# Side-chain substitutions in a minibinder against a CatB-related O-acetyltransferase

Target, a CatB-related O-acetyltransferase from an unclassified Spiroplasma (possibly one domain of the protein): MIDDELIIGKFCSIAQGVLFIMNGGNHNYSVVSTFPLPLFYKSLNLSEVTEKDKLDKFPIKSPTVIENDVWIGHDVTILRGVTIGNGAVIAAKSVVTKNVPPYAIVGGNPTKIIKYRFSKKIVQKLQNIKWWDWSIEKIVENSDLLKQNFDNKILQELVKESNSLNKIKG

Starting 63-residue binder: MEYKLEKDGEDYILEIDLKDLNKVLSRIFQFGIRVRKDGNKVKIRSSEEMIKEMLKVIEELNQ

Modelled complex:
């Protein structure tokens, strides 16, 4: 029983050629042999495969999570069980082997952080604003703001718009 | 590309071959989906609106 899950958030851009590794089989390199002997013996009708044997080859894995506003370049490969944080950018032809922090730009095989799109303080504020959760109407009304080059004025306007939704709730 | 569609409560489940997943995902903008692998197939759970957008892409690809 193999149960890989992939979750993709809102406003992601996924280029052509992107491969999500969802079940490639597992080979335990901490034991004497990495060959899946129980499965091989079963394929030859020499023995039965236990549930443990199946789990050793095809372990249940944490979901692969692509959060919101993520941009994945051409021909990127994404390994099982990684989380790609909000606003991250994955350079073309990269192999994502581990979690990617929010708003990081990463590349390579294995991926390494090239830089962050914004300062740590700004990233934290954007993570609290969560414009991807706004109503479609609110996003459209603020599309010019969301498309502008980022600066402190834009950040203050985004905070203001985020708070206006809370006032309406009030 | 071939697909199966079913309804599960308020969500819809679209089933396609795993090899076709990126062909669909690379042509749509807004997601909000859960994808589960079952052999060589994937089951994509999402809202009716998102699934309708995916079906438009599939029809375009089948032309």
């Amino acid at each position: 029983m193999i149960d890989d899950e992939l979750i993709i958030g809102k406003f992601c851009s996924i280029a052509q050629g992107v491969l999500f590794i969802m079940n490639g089989g597992n080979h335990n390199y901490s034991v004497v042999s990495t060959f899946p002997l129980p499965l091989f013996y079963k394929s030859l009708n020499l023995s039965e495969v236990t549930e443990k044997d199946k789990l050793d080859k095809f372990p249940i894995k944490s979901p692969t999570v692509i959060e919101n506003d993520v941009w994945i370049g051409h021909d990127v490969t994404i390994l099982r069980g990684v989380t790609i944080g909000n606003g991250a950018v994955i350079a073309a032809k990269s192999v994502v082997t581990k979690n990617v922090p929010p708003y990081a730009i990463v590349g390579g095989n294995p991926t390494k952080i090239i830089k962050y799109r914004f300062s740590k303080k700004i990233v934290q504020k954007l993570q609290n604003i969560k414009w991807w959760d706004w109503s479609i109407e609110k996003i459209v009304e603020n599309s010019d703001l969301l498309k502008q080059n980022f600066d402190n004025k834009i950040l203050q306007e985004l905070v203001k718009e985020s708070n206006s939704l809370n006032k309406i709730k009030g | 590309m071939e697909y199966k569609l079913e309804k599960d409560g308020e969500d819809y489940i679209l089933e396609i071959d795993l090899k076709d997943l990126n062909k669909v995902l690379s042509r749509i903008f807004q997601f909000g989906i859960r994808v589960r692998k079952d052999g060589n197939k994937v089951k994509i759970r999402s809202s009716e609106e998102m699934i309708k957008e995916m079906l438009k892409v599939i029809e375009e690809l089948n032309q």

The site comprised a target strand, Asp4 to Ile8, and adjoining loops extending to Asn23. The binder's third strand paired with that strand, while its first helix and a loop lay against the target's loops. All structures and binding outcomes here were predictions, with no experimental measurements behind them. Each variant was made from, and compared with, the best design so far, termed the incumbent.

## 1. Val35 to Ile

Binder Val35, in the third strand, made a backbone hydrogen bond with target Leu6 and packed against Leu6 and Met22. With Ile here, predicted binding strength fell sharply, and the variant was discarded. Ile35 kept its Leu6 contacts but lost Met22, suggesting that the space could not comfortably take an extra methyl group.

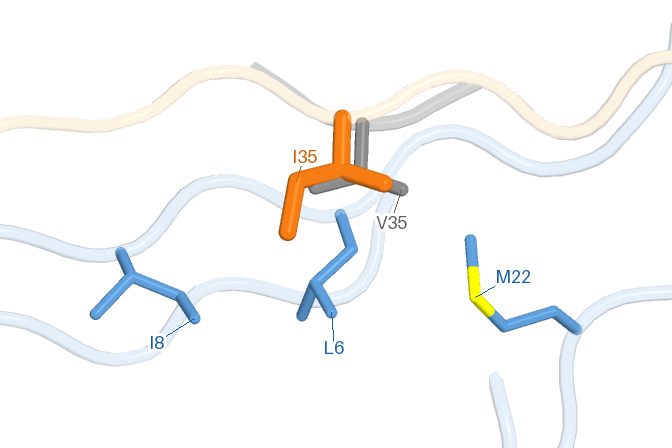
Val35 to Ile beside target Leu6, Ile8 and Met22, with the old side chain gray, the new one orange and target residues blue. Each close-up shows one of several predicted models, with close polar atoms joined by dashes; only those that persist from model to model count as bonds in the text.

## 2. Phe31 to Asn

Binder loop residue Phe31 rested against target Ile8, Cys12 and Ile14. The prediction for Asn was essentially no change in binding, so Phe stayed. Asn31 only grazed target Gly9 and Lys10, implying that the ring's hydrophobic contacts had contributed little overall.

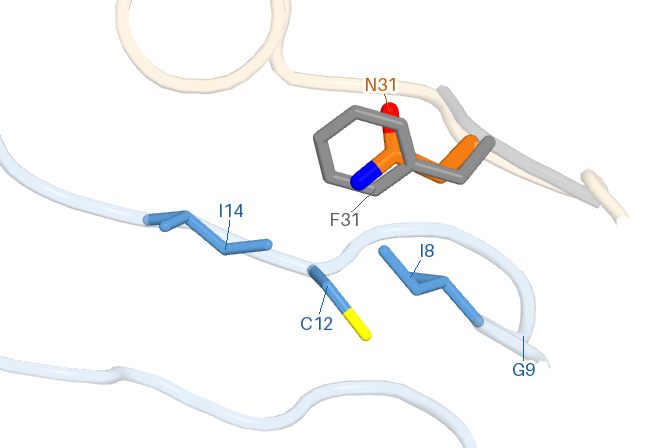
Phe31 to Asn with target Ile8, Gly9, Cys12 and Ile14.

## 3. Leu21 to Glu

Binder Leu21, in the first helix, lightly touched target Leu6, Phe20 and Met22. Introducing Glu greatly loosened the modelled grip and was rejected. Glu21 had the same faint contacts, but binder Arg34 switched its salt bridge from target Glu5 to Asp4, and backbone pairing shifted from Asp4 to Glu5. Placing a carboxylate among hydrophobic side chains probably carried a heavy desolvation cost.

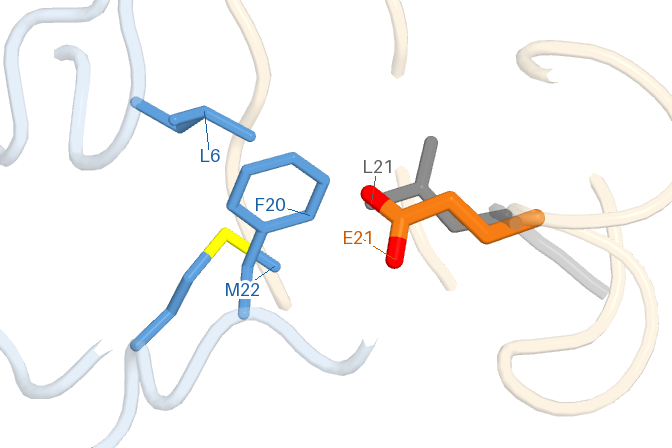
Leu21 to Glu with target Leu6, Phe20 and Met22.

## 4. Leu25 to Phe

Binder Leu25, on the same helix, packed against target Ile8 and Phe20. According to the model, Phe decreased binding, and Leu was retained. Phe25 kept only the Phe20 contact. Despite some new contacts nearby, binder Asn22 lost its hydrogen bonds to target Ala15 and Gly17, so the larger ring may have displaced the helix.

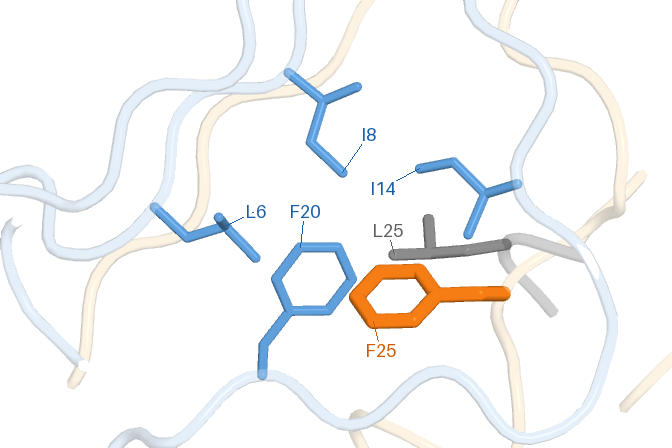
Leu25 to Phe with target Leu6, Ile8, Ile14 and Phe20.

## 5. Gln30 to Val

Binder loop residue Gln30 barely reached target Lys10, Phe11 and Ile136. Compared with the incumbent, the Val variant showed a gain in predicted affinity and replaced it. Val30 packed against target Ile8 and formed backbone hydrogen bonds with Phe11 and Cys12. Binder Phe29 also met target Ser13, although binder Lys37 lost its backbone bond to target Asp4. A compact hydrophobic side chain apparently seated the loop where its main chain could pair with the target.

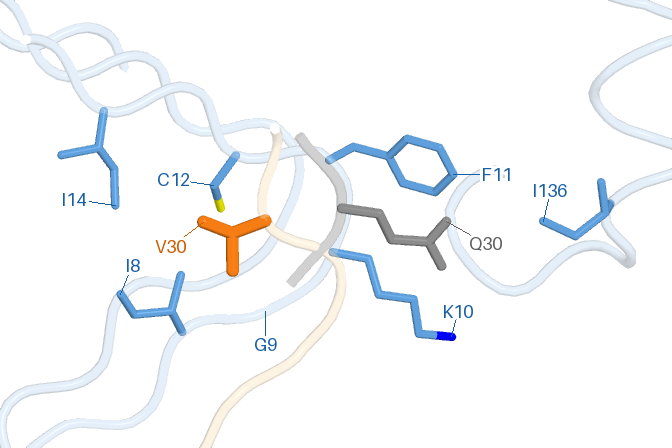
Gln30 to Val with target Ile8, Phe11, Cys12 and neighbouring residues.

## 6. Lys4 to Ile

Binder Lys4, in the first strand, had no persistent contact with the target. With Ile in the sequence, expected affinity was about the same, and the incumbent stood. Ile4 likewise stayed clear of the target, which probably explained the indifference.

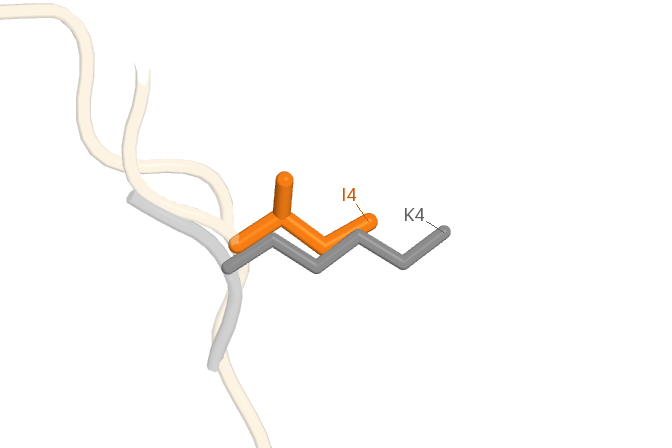
Lys4 to Ile, with no target residue near enough to be drawn.

## 7. Phe31 to Leu

In the Val30 background, binder Phe31 lay against target Phe11. For the Leu variant, computed binding strength held steady, and Phe was kept. Leu31 preserved that packing, and binder Lys37 regained its backbone bond to target Asp4. Aromaticity seemed unnecessary here.

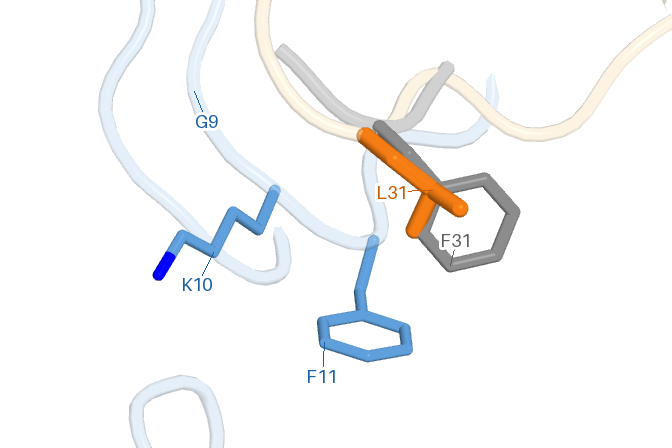
Phe31 to Leu with target Gly9, Lys10 and Phe11.

## 8. Asn22 to Gln

Binder Asn22, in the first helix, hydrogen-bonded to the backbone of target Ala15, Gly17 and Val18 and packed along Gln16 to Val18. The prediction for Gln was weaker binding, and it was dropped. Gln22 engaged only Gly17, and binder Ser26 lost its packing on target Ala15. The added methylene probably carried the amide past the position where it matched the loop's backbone.

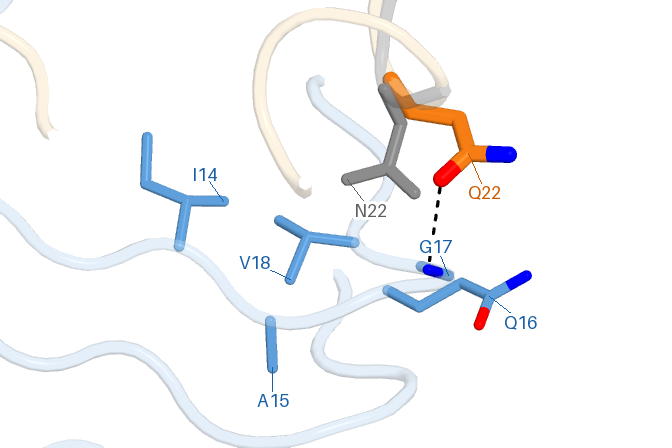
Asn22 to Gln with target Ile14 through Val18.

## 9. Ser47 to Thr

Binder loop residue Ser47 made no lasting target contact. Introducing Thr left the modelled grip essentially unchanged, so Ser remained. Thr47 made none either, as expected of a conservative substitution away from the interface.

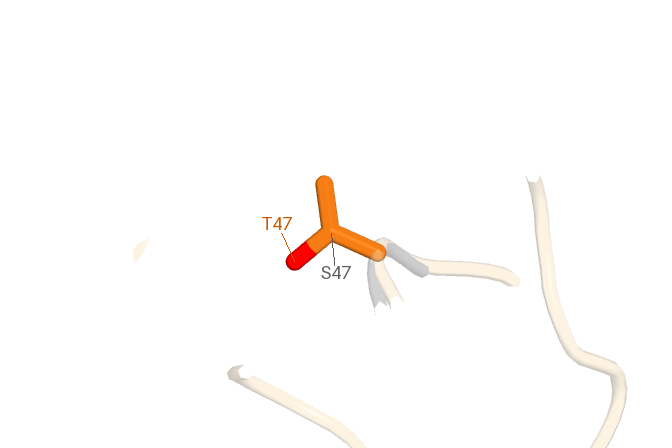
Ser47 to Thr, with no target residue near enough to be drawn.

## 10. Leu18 to Tyr

Binder Leu18, in the first helix, only brushed target Met22. According to the model, Tyr increased binding, and this variant became the incumbent. Tyr18 packed against Met22 and hydrogen-bonded to the backbone of target Phe20, while binder Arg36 gained packing and a renewed salt bridge with target Glu5. Tyrosine plausibly suited the spot because its ring covered the methionine while its hydroxyl could reach a main-chain partner.

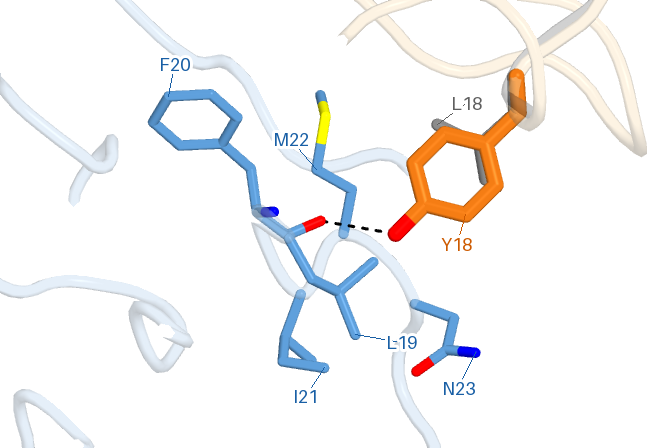
Leu18 to Tyr with target Leu19 through Asn23.

## 11. Arg34 to Ile

Binder Arg34, in the third strand, formed a salt bridge with target Glu5 and packed against Ile7. Relative to the incumbent, the Ile variant showed little change in predicted affinity and was not adopted. Ile34 packed against both residues. Either the salt bridge was worth little or the packing made up for it.

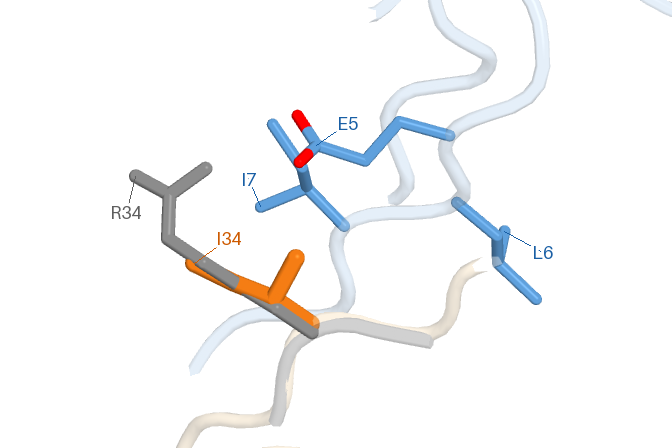
Arg34 to Ile with target Glu5, Leu6 and Ile7.

## 12. Lys37 to Arg

Binder Lys37, further along that strand, packed against target Met22. With Arg in place, expected affinity stayed level, and Lys was retained. Arg37 kept the packing and added hydrogen bonds to the backbone of target Asp4 and Met22. These brought no evident benefit, suggesting that either long, basic side chain served.

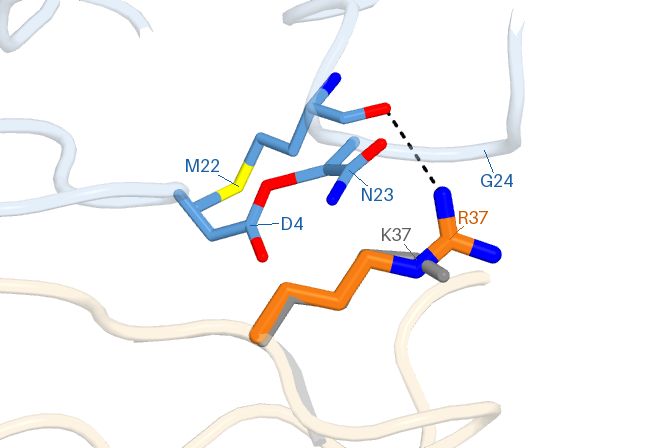
Lys37 to Arg with target Asp4, Met22, Asn23 and Gly24.

## 13. Arg36 to Lys

Binder Arg36, in the same strand, packed against target Glu5 and formed a salt bridge with it. For the Lys variant, computed binding strength was maintained, and the incumbent stood. Lys36 lay against target Asp3 and Glu5 without the bridge, so that particular ion pair appeared dispensable.

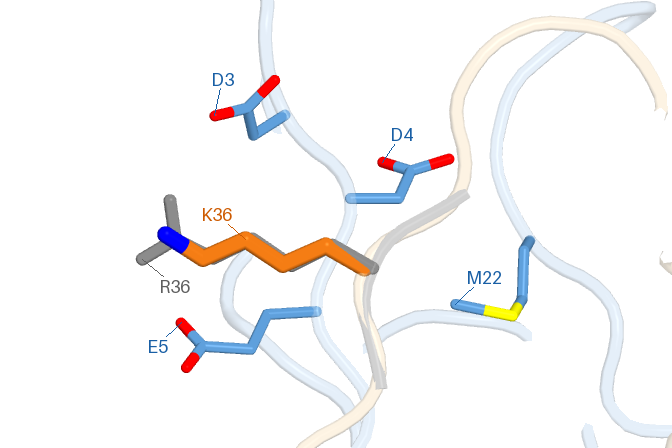
Arg36 to Lys with target Asp3, Asp4, Glu5 and Met22.

## 14. Phe31 to Ser

Binder Phe31 still rested on target Phe11. The prediction for Ser was no appreciable change in binding, and Phe remained. Ser31 only skimmed target Gly9, Lys10 and Phe11. Binder Gly32 gained a backbone bond to target Ile8, and binder Arg34 gained a salt bridge to target Asp4 while binder Arg36 lost its own to Glu5. Together with Asn and Leu, this suggested that side-chain identity mattered little at position 31.

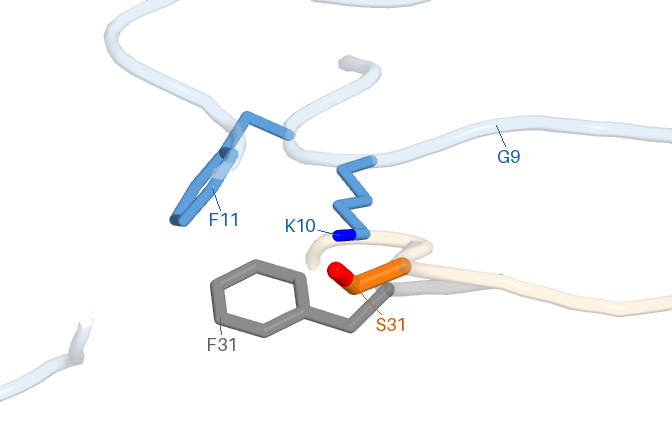
Phe31 to Ser with target Gly9, Lys10 and Phe11.

## 15. Lys37 to Ile

Binder Lys37 lay against target Met22, near the acidic start of the target strand. Introducing Ile greatly weakened the modelled grip, and the variant was discarded. Ile37 nevertheless packed against Met22 and Asp4 and made a backbone bond with Asp4, so the contacts did not explain the loss. Removing the positive charge, adding a branch close to the backbone, or both may have been responsible.

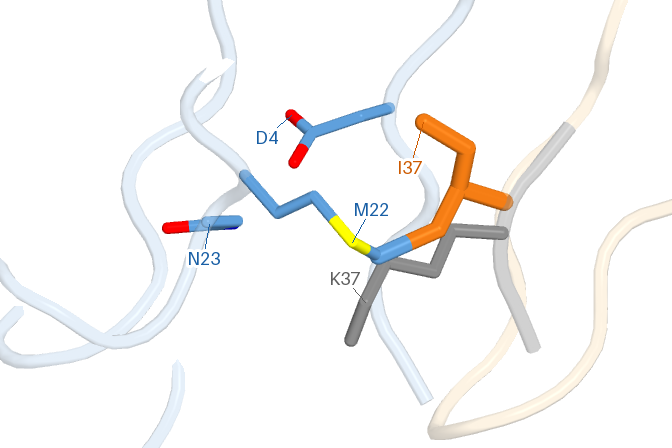
Lys37 to Ile with target Asp4, Met22 and Asn23.

## 16. Arg34 to Phe

Binder Arg34 again supplied a salt bridge to target Glu5 and packing on Ile7. According to the model, Phe left binding largely unaffected, so Arg stayed. Like Ile, Phe34 packed against Glu5 and Ile7, supporting the inference that a sizeable side chain sufficed here without a charge.

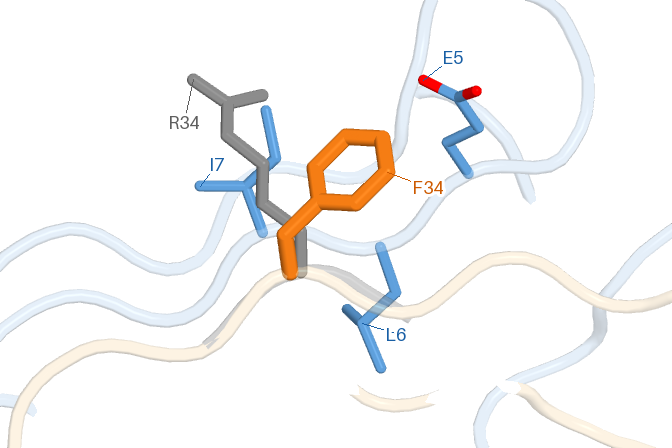
Arg34 to Phe with target Glu5, Leu6 and Ile7.

## 17. Lys37 to Asp

Binder Lys37 still packed against target Met22. Compared with the incumbent, the Asp variant showed a loss of predicted affinity and was rejected. Asp37 kept the Met22 contact but placed a negative charge near target Glu5, which lost its salt bridge with binder Arg36. Repulsion probably contributed, although charge alone could not explain why neutral Ile fared worse still.

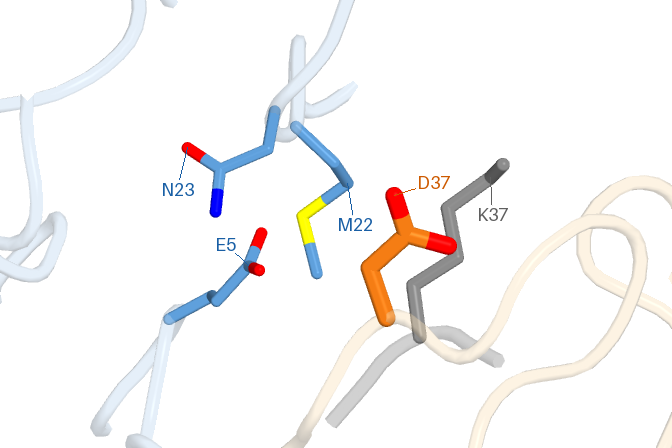
Lys37 to Asp with target Glu5, Met22 and Asn23.

## The final design and what the target favored

The best design carried Gln30 to Val and Leu18 to Tyr. It was predicted to bind far better than the starting design, with a confidently modelled interface.

Final sequence: MEYKLEKDGEDYILEIDYKDLNKVLSRIFVFGIRVRKDGNKVKIRSSEEMIKEMLKVIEELNQ

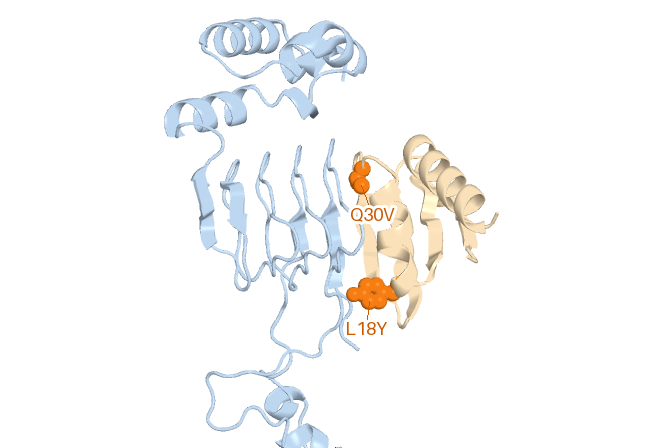
The final complex, with the target pale blue, the binder pale orange and side chains differing from the start as orange spheres.

The predictions favored a binder that satisfied the target's main chain while fitting closely against its hydrophobic side chains. Binder Gly32, Ile33 and Val35 paired with the backbone of target Gly9, Ile8 and Leu6. A compact hydrophobic Val30 covered target Ile8 and extended the pairing to Phe11 and Cys12. On the binder helix, position 22 favored the short amide of Asn against the target's Ala15 to Val18 loop, and position 18 favored Tyr, which reached target Met22 and the Phe20 backbone.

Binder position 37 did best with a long, basic side chain, Lys or Arg. Positions 31 and 34 tolerated varied chemistry, position 36 accepted Lys, and the substitutions at 4 and 47, away from the target, made little difference.

The predictions argued against enlarging binder Val35, Leu25 or Asn22, placing a negative charge at 21 or 37, and putting Ile at 37. Added contacts alone did not reliably improve predicted binding. The gains came where a residue that scarcely touched the target was replaced by one providing both hydrophobic packing and hydrogen bonding to the target's backbone.